The target is a bacterial toxin. Its binding site spans helices, strands and loops, and mixes acidic, basic, polar and hydrophobic side chains.

Target sequence: MTRIIVKELIWDRVNLEHIKKHNVSKEEAEEAKNFILHWKTHTKRYLVVSRVGSRLISMVLNRKSTGKYYPVTARDSGKNERRRAYDKEKKQNS

The binder, a 123-residue nanobody, starts as: QVQLVETGGGLVQPGGSLRLSCTASGFIVIYSSMYWVRQAPGKGLEWLSEITANNGFTSYADSVKGRFTISRDNAKNTLYLQMNSLQPDDTAVYFCAKKDFDPSRGGKPYFYWGQGTQVTVSS

Computed backbone of the complex, before any changes:
């Protein structure tokens, strides 16, 4: 129901090191702001799924203020996330 | 193999309009951030407009805001630039560009380019 728009990602040393462990660059995470799918997981917490180059990336975001989100993690999408993204992409291309 | 082919350039009078097309192959346009960039004679590249991957947010350089409109057509896999109120200083080669990410260089961004199409605005 509620749409989110990610205008800015807030970075610190902690979340930069965390996404590096998943082989996701800051630049790839910045591209992931432009997502295919999203859903709310907890109060002020969202999962977004984005096509970034040849990858599907899932990114968990904490909303800090209007349009400003803190990436908790960014990683290659899991099986269920990939299936939902493929289904969405098929509808957009059909 | 990624290809971008620009068409629609030409000679136009001041105040006129043109629509440029960038036909893409080897990828799906809506899944990449796409750009229009121009190069005037003897000058560097000027990045004019972006349409973002997936959700399609648009942005424009101040020099063209209000006159140029970026859009895309998923069915035709084509990016467009509608150019209105053209003036002589809009004369340039216009390129479309596709953003991608290099996994072998830690996900570093890079761009594919088309060959460009010439736009000339002259009396």

Every structure and binding outcome here is computed, and none is measured. Each design applies its edits, always in the binder, to the best design so far.

## Design 1

Does Asn54→Gly + Phe101→Pro + Gly106→Asn improve binding, or is it a liability?

It is a large predicted liability, and no reliable complex emerges. The binder gives up Asn54's hydrogen bonds to the target backbone and Phe101's packing against target Glu27, Glu28, Glu31 and Val52. The blame cannot be divided among the edits.

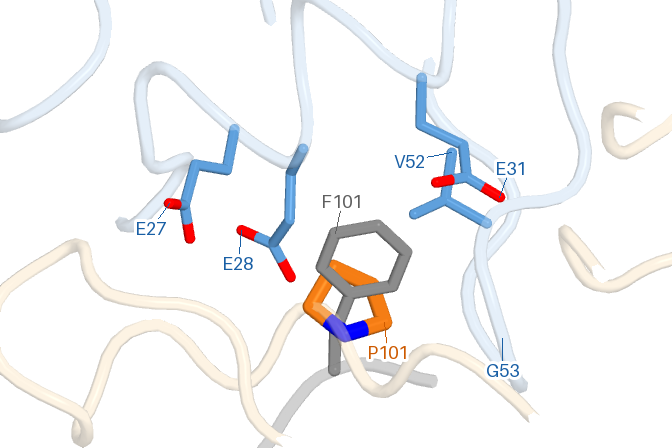
Phe101→Pro, with the old side chain gray, the new one orange, and target Glu27, Glu28, Glu31 and Val52 blue. Each close-up shows one of several predicted models, with close polar atoms joined by dashes; the text counts only contacts that most of the models share.

## Design 2

Does the Asn54→Arg variant hold the target as well as before?

Yes, about as well, by prediction. Arginine trades hydrogen bonds to the backbone of target Asn34 and Arg51 for a salt bridge to target Glu89 and a hydrogen bond to Gln92. The exchange appears even, and asparagine stays.

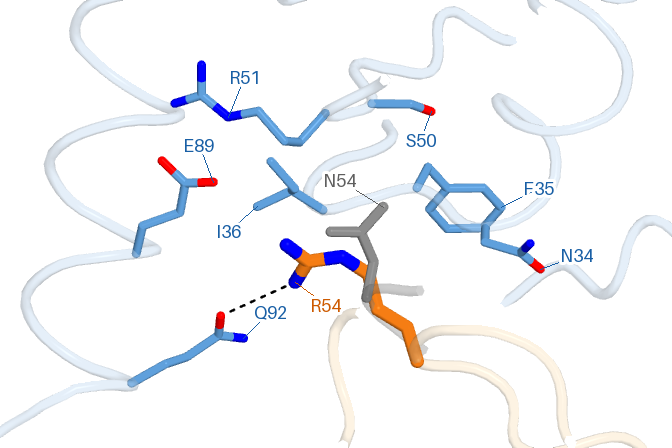
Asn54→Arg with target Asn34, Ile36, Arg51, Glu89 and Gln92.

## Design 3

Does Phe101→Ser push affinity up or down?

Far down, in the prediction, with no dependable placement of the binder. Serine is probably too small to replace the ring lying across target Val52 and the nearby glutamates.

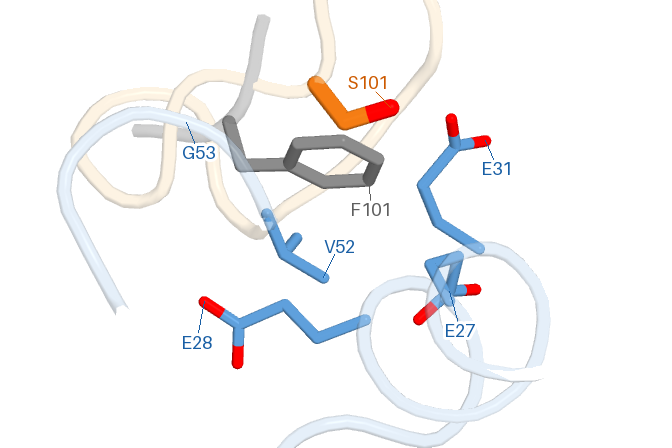
Phe101→Ser beside target Glu27, Glu28, Glu31 and Val52.

## Design 4

Would you expect Ser32→Asn + Thr52→Asn + Asn54→Arg to loosen the binder's hold?

Yes, the modelled hold loosens greatly, leaving no trustworthy contacts to inspect. Since Asn54→Arg alone is neutral, suspicion falls on the other edits or the combination. Beforehand, binder Thr52 rests on target Asn34, while binder Ser32 makes no consistent contact.

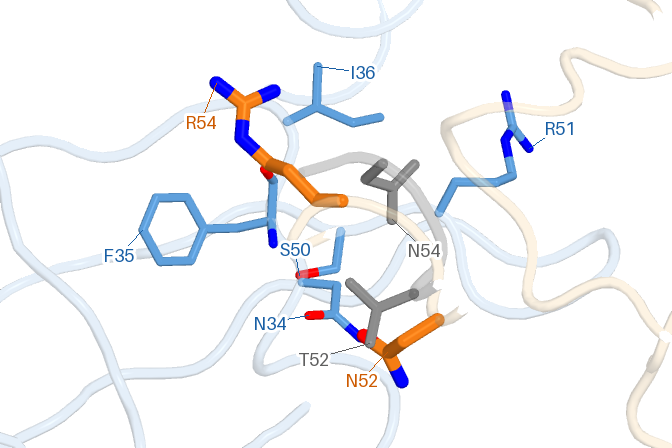
Asn54→Arg + Thr52→Asn near target Asn34, Phe35 and Ile36.

## Design 5

What's the likely effect of Ile30→Tyr + Ser33→Arg + Thr52→Asn?

A loss in predicted binding. The tyrosine keeps contact with target Gln92 and the arginine pairs with target Glu31, but the asparagine only grazes target Asn34. Poorer packing there may contribute, though this design isolates no edit.

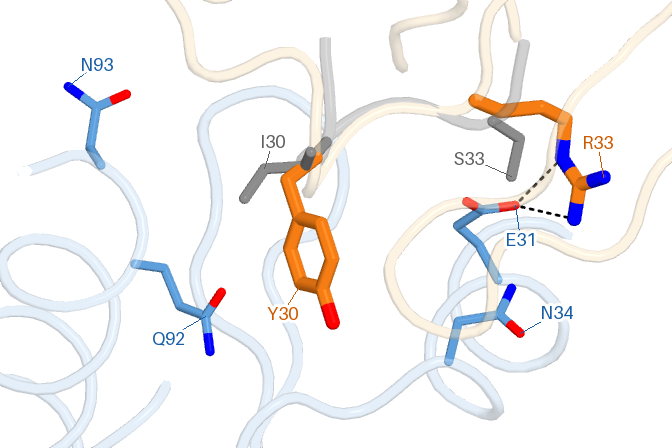
Ser33→Arg + Ile30→Tyr with target Glu31, Asn34 and Gln92.

## Design 6

What consequence does Phe101→Ile have for binding?

Computed binding becomes much weaker, and the binder finds no convincing position. Hydrophobicity alone seems insufficient: branched isoleucine probably cannot reproduce the flat ring's fit against the target's glutamates and Val52.

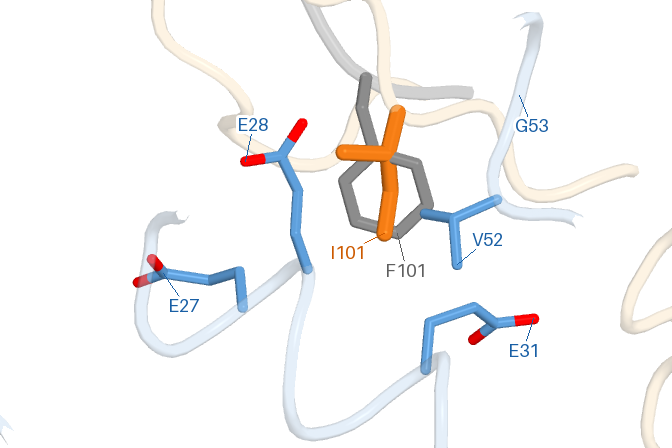
Phe101→Ile beside target Glu27, Glu28, Glu31 and Val52.

## Design 7

Is Ser33→Arg an improvement or a liability?

It is a predicted liability. Serine's hydrogen bond to target Glu31 becomes a salt bridge, but binder Lys99 loses its own bridge to that glutamate. Arginine apparently displaces an existing partner.

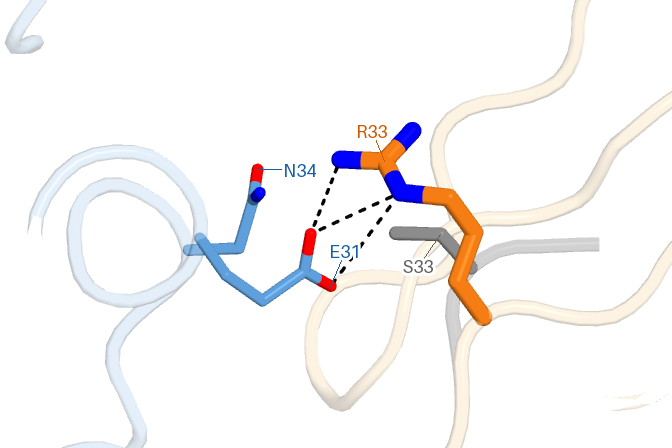
Ser33→Arg with target Glu31 and Asn34.

## Design 8

Does the Phe57→Tyr variant hold on as well as before?

Yes, the predicted hold is about the same. Steady packing against target Ile5 disappears, suggesting that this contact matters little. The edit is not kept.

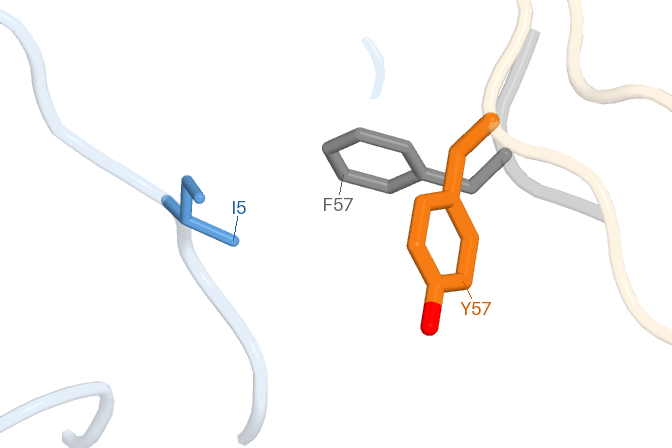
Phe57→Tyr with target Ile5.

## Design 9

Which way does Ala53→Glu + Phe57→Tyr + Gly106→Arg move affinity?

Predicted affinity falls steeply, and the complex becomes uncertain. Binder Ala53 lies near target Glu31, so glutamate could bring crowding and charge repulsion. Phe57→Tyr is neutral alone, but the arginine replacing a glycine near target Ser25 could also be responsible.

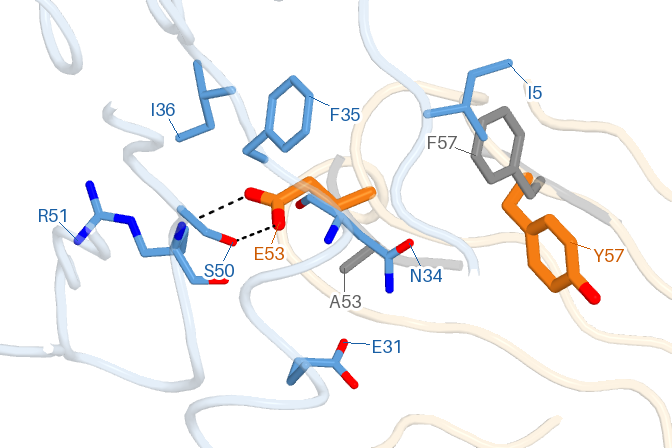
Ala53→Glu + Phe57→Tyr with target Ile5, Glu31 and Asn34.

## Design 10

Would you expect Ile30→Tyr + Asn54→Leu + Phe101→Asn to loosen the hold?

Yes, it loosens severely in the model, with no credible bound arrangement. Losing the binder's Phe101 ring could suffice, judging by the single edits there. Leucine's side chain also cannot make asparagine's hydrogen bonds to the target backbone.

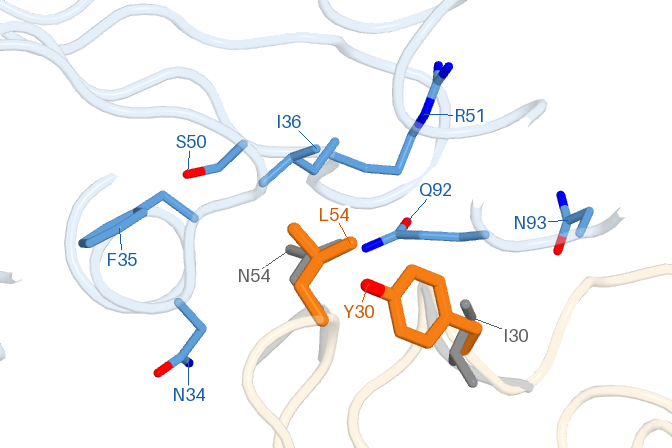
Asn54→Leu + Ile30→Tyr, laid onto the earlier design's pose, with target Asn34, Arg51 and Gln92.

## Design 11

What's the likely effect of Thr52→Lys?

A loss in computed binding. Both side chains lie against target Asn34, so the contacts do not explain it. The starting nanobody remains the best design so far.

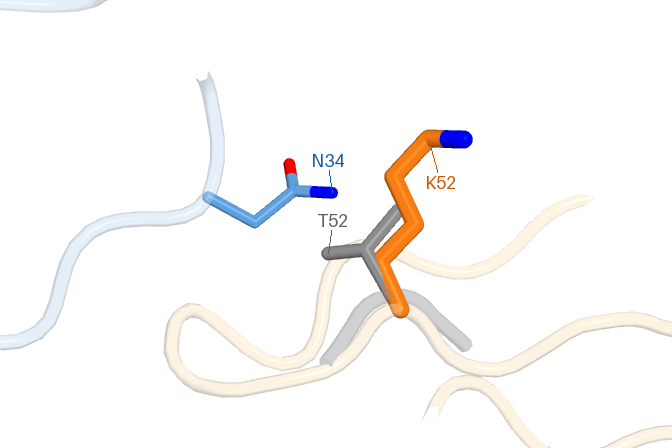
Thr52→Lys with target Asn34.

## Design 12

What does Asn55→Gln do to binding?

Predicted binding becomes stronger. The side chain's packing shifts from target Asn34 to Phe35, while binder Tyr31 loses contact with target Arg51. Glutamine's extra methylene plausibly helps it reach the aromatic residue. This becomes the best design so far.

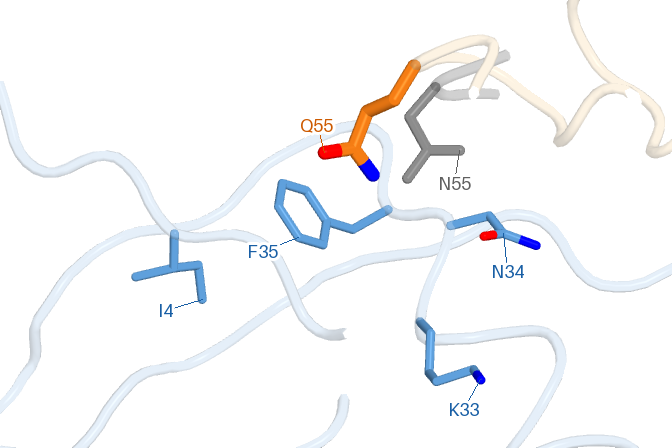
Asn55→Gln with target Asn34 and Phe35.

## Design 13

Does Thr52→Ser + Phe101→Tyr + Gly107→Asp help or hurt binding?

It is predicted to hurt badly, yielding no reliable complex. Tyrosine's hydroxyl may not fit, aspartate may be repelled by the target's glutamates, and serine offers target Asn34 less packing surface. These possibilities cannot be separated.

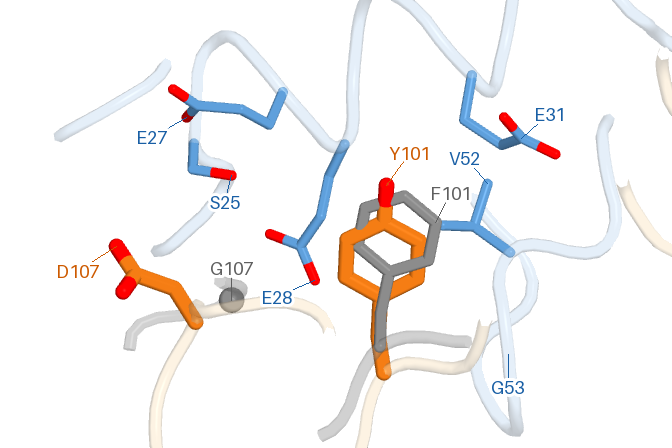
Phe101→Tyr + Gly107→Asp with target Ser25, Glu27, Glu28 and Glu31.

## Design 14

Does the Ser33→Asn variant hold the target as well as before?

No, its modelled hold is far weaker. Asparagine still hydrogen-bonds to target Glu31 and also reaches Asn34, so the contacts leave the loss unexplained. Since arginine also hurts, this position may need a small residue.

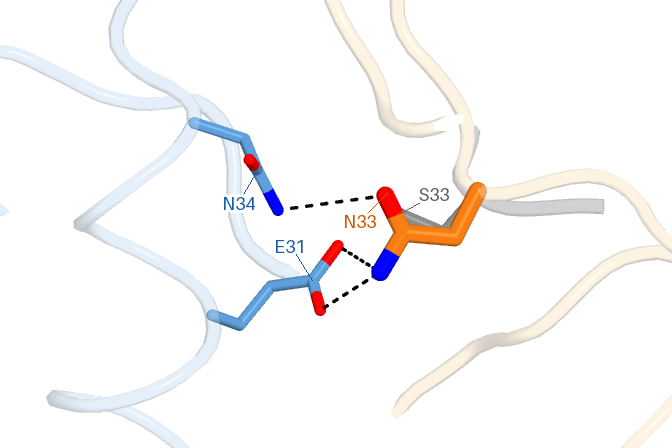
Ser33→Asn with target Glu31 and Asn34.

## Design 15

Does Tyr31→Gln + Ala53→His + Gly106→Pro push affinity up or down?

Up, according to the prediction. Glutamine hydrogen-bonds to target Gln92, replacing tyrosine's bond to the backbone of target Glu89. Where alanine made little contact, histidine hydrogen-bonds to target Glu31, Ser50 and nearby backbone. Proline settles against target Val24 and Ser25, though binder Gly107 loses its bond to the latter. All three edits carry forward, their separate contributions unresolved here.

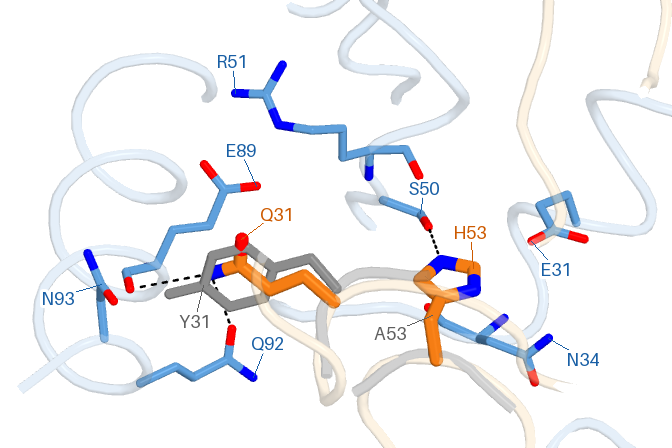
Ala53→His + Tyr31→Gln with target Glu31, Ser50, Glu89 and Gln92.

## Design 16

Would you expect His53→Ala to loosen the hold?

No, the predicted hold tightens. Histidine's hydrogen bonds vanish, while binder Ser33 gains one to target Asn34. Fitting and desolvating histidine may cost more than its bonds repay. The preceding gain therefore traces to Tyr31→Gln + Gly106→Pro, taken together. Alanine is kept in the new best design so far.

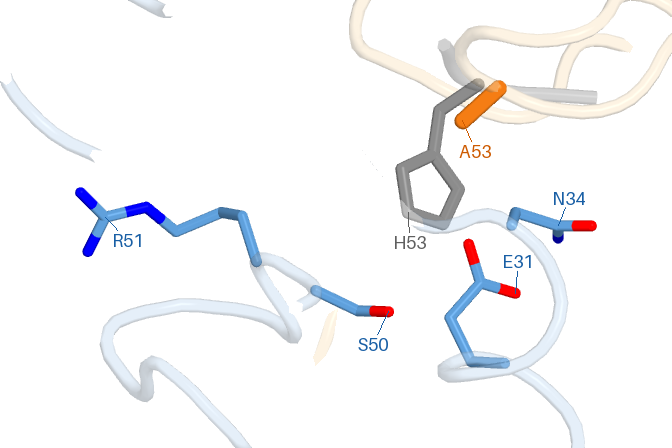
His53→Ala with target Glu31, Asn34, Ser50 and Arg51.

## Design 17

What's the likely effect of Ser33→Arg + Ala53→Ile + Gln55→Phe?

A large loss in predicted binding. Arginine again pairs with target Glu31 as binder Lys99 lets go, this time turning to target Glu27. Isoleucine and phenylalanine add packing, but glutamine's hydrogen bond to the backbone of target Phe35 disappears. Ser33→Arg hurts alone, while the other edits' share is unknown. None is kept.

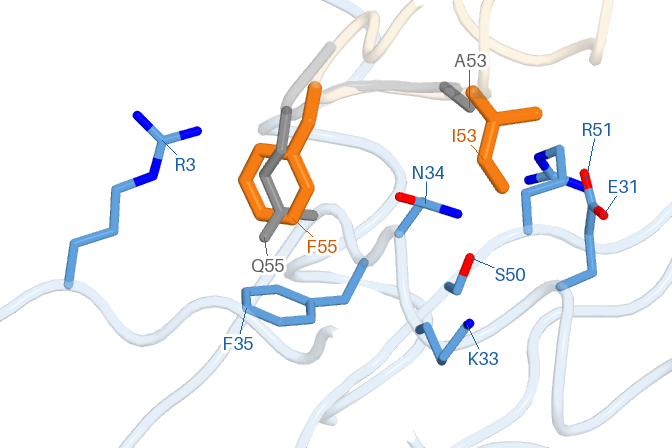
Gln55→Phe + Ala53→Ile with target Arg3, Glu31, Asn34 and Phe35.

## What the target wants

The overall best is design 16, which carries Tyr31→Gln + Asn55→Gln + Gly106→Pro and is predicted to bind far better than the start.

Its sequence: QVQLVETGGGLVQPGGSLRLSCTASGFIVIQSSMYWVRQAPGKGLEWLSEITANQGFTSYADSVKGRFTISRDNAKNTLYLQMNSLQPDDTAVYFCAKKDFDPSRPGKPYFYWGQGTQVTVSS

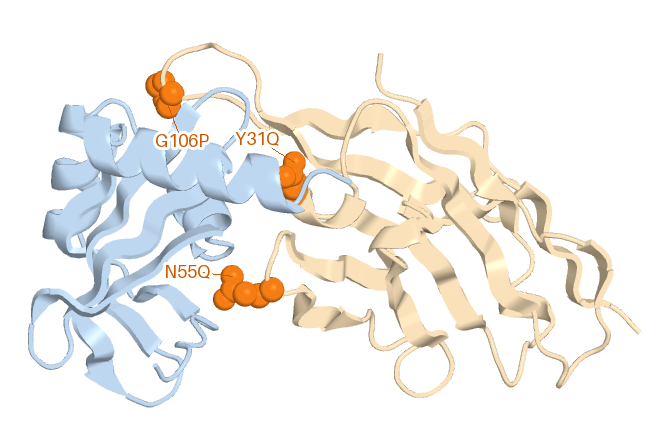
The final complex, with the target pale blue, the binder pale orange, and side chains that differ from the start as orange spheres.

The predictions favor keeping the binder's core around target Glu31: the flat Phe101 ring across the glutamates and target Val52, a small hydrogen-bonding Ser33, and a positive Lys99 for the salt bridge. Beside target Asn34, they favor the binder's compact Thr52 and Ala53. Binder position 54 accepts asparagine or arginine, both hydrogen-bond donors, and position 57 accepts phenylalanine or tyrosine.

The predicted gains lie around that core. Binder Gln55 reaches target Phe35, while binder Gln31 and Pro106, tested only together, supply a hydrogen bond to target Gln92 and packing against target Val24 and Ser25.

The predictions argue against replacing binder Phe101, enlarging binder positions 33, 52 or 53, or competing with Lys99 for its partner. Extra contacts near target Glu31 and Asn34 can accompany weaker predicted binding, so a small side chain there need not mean a gap worth filling.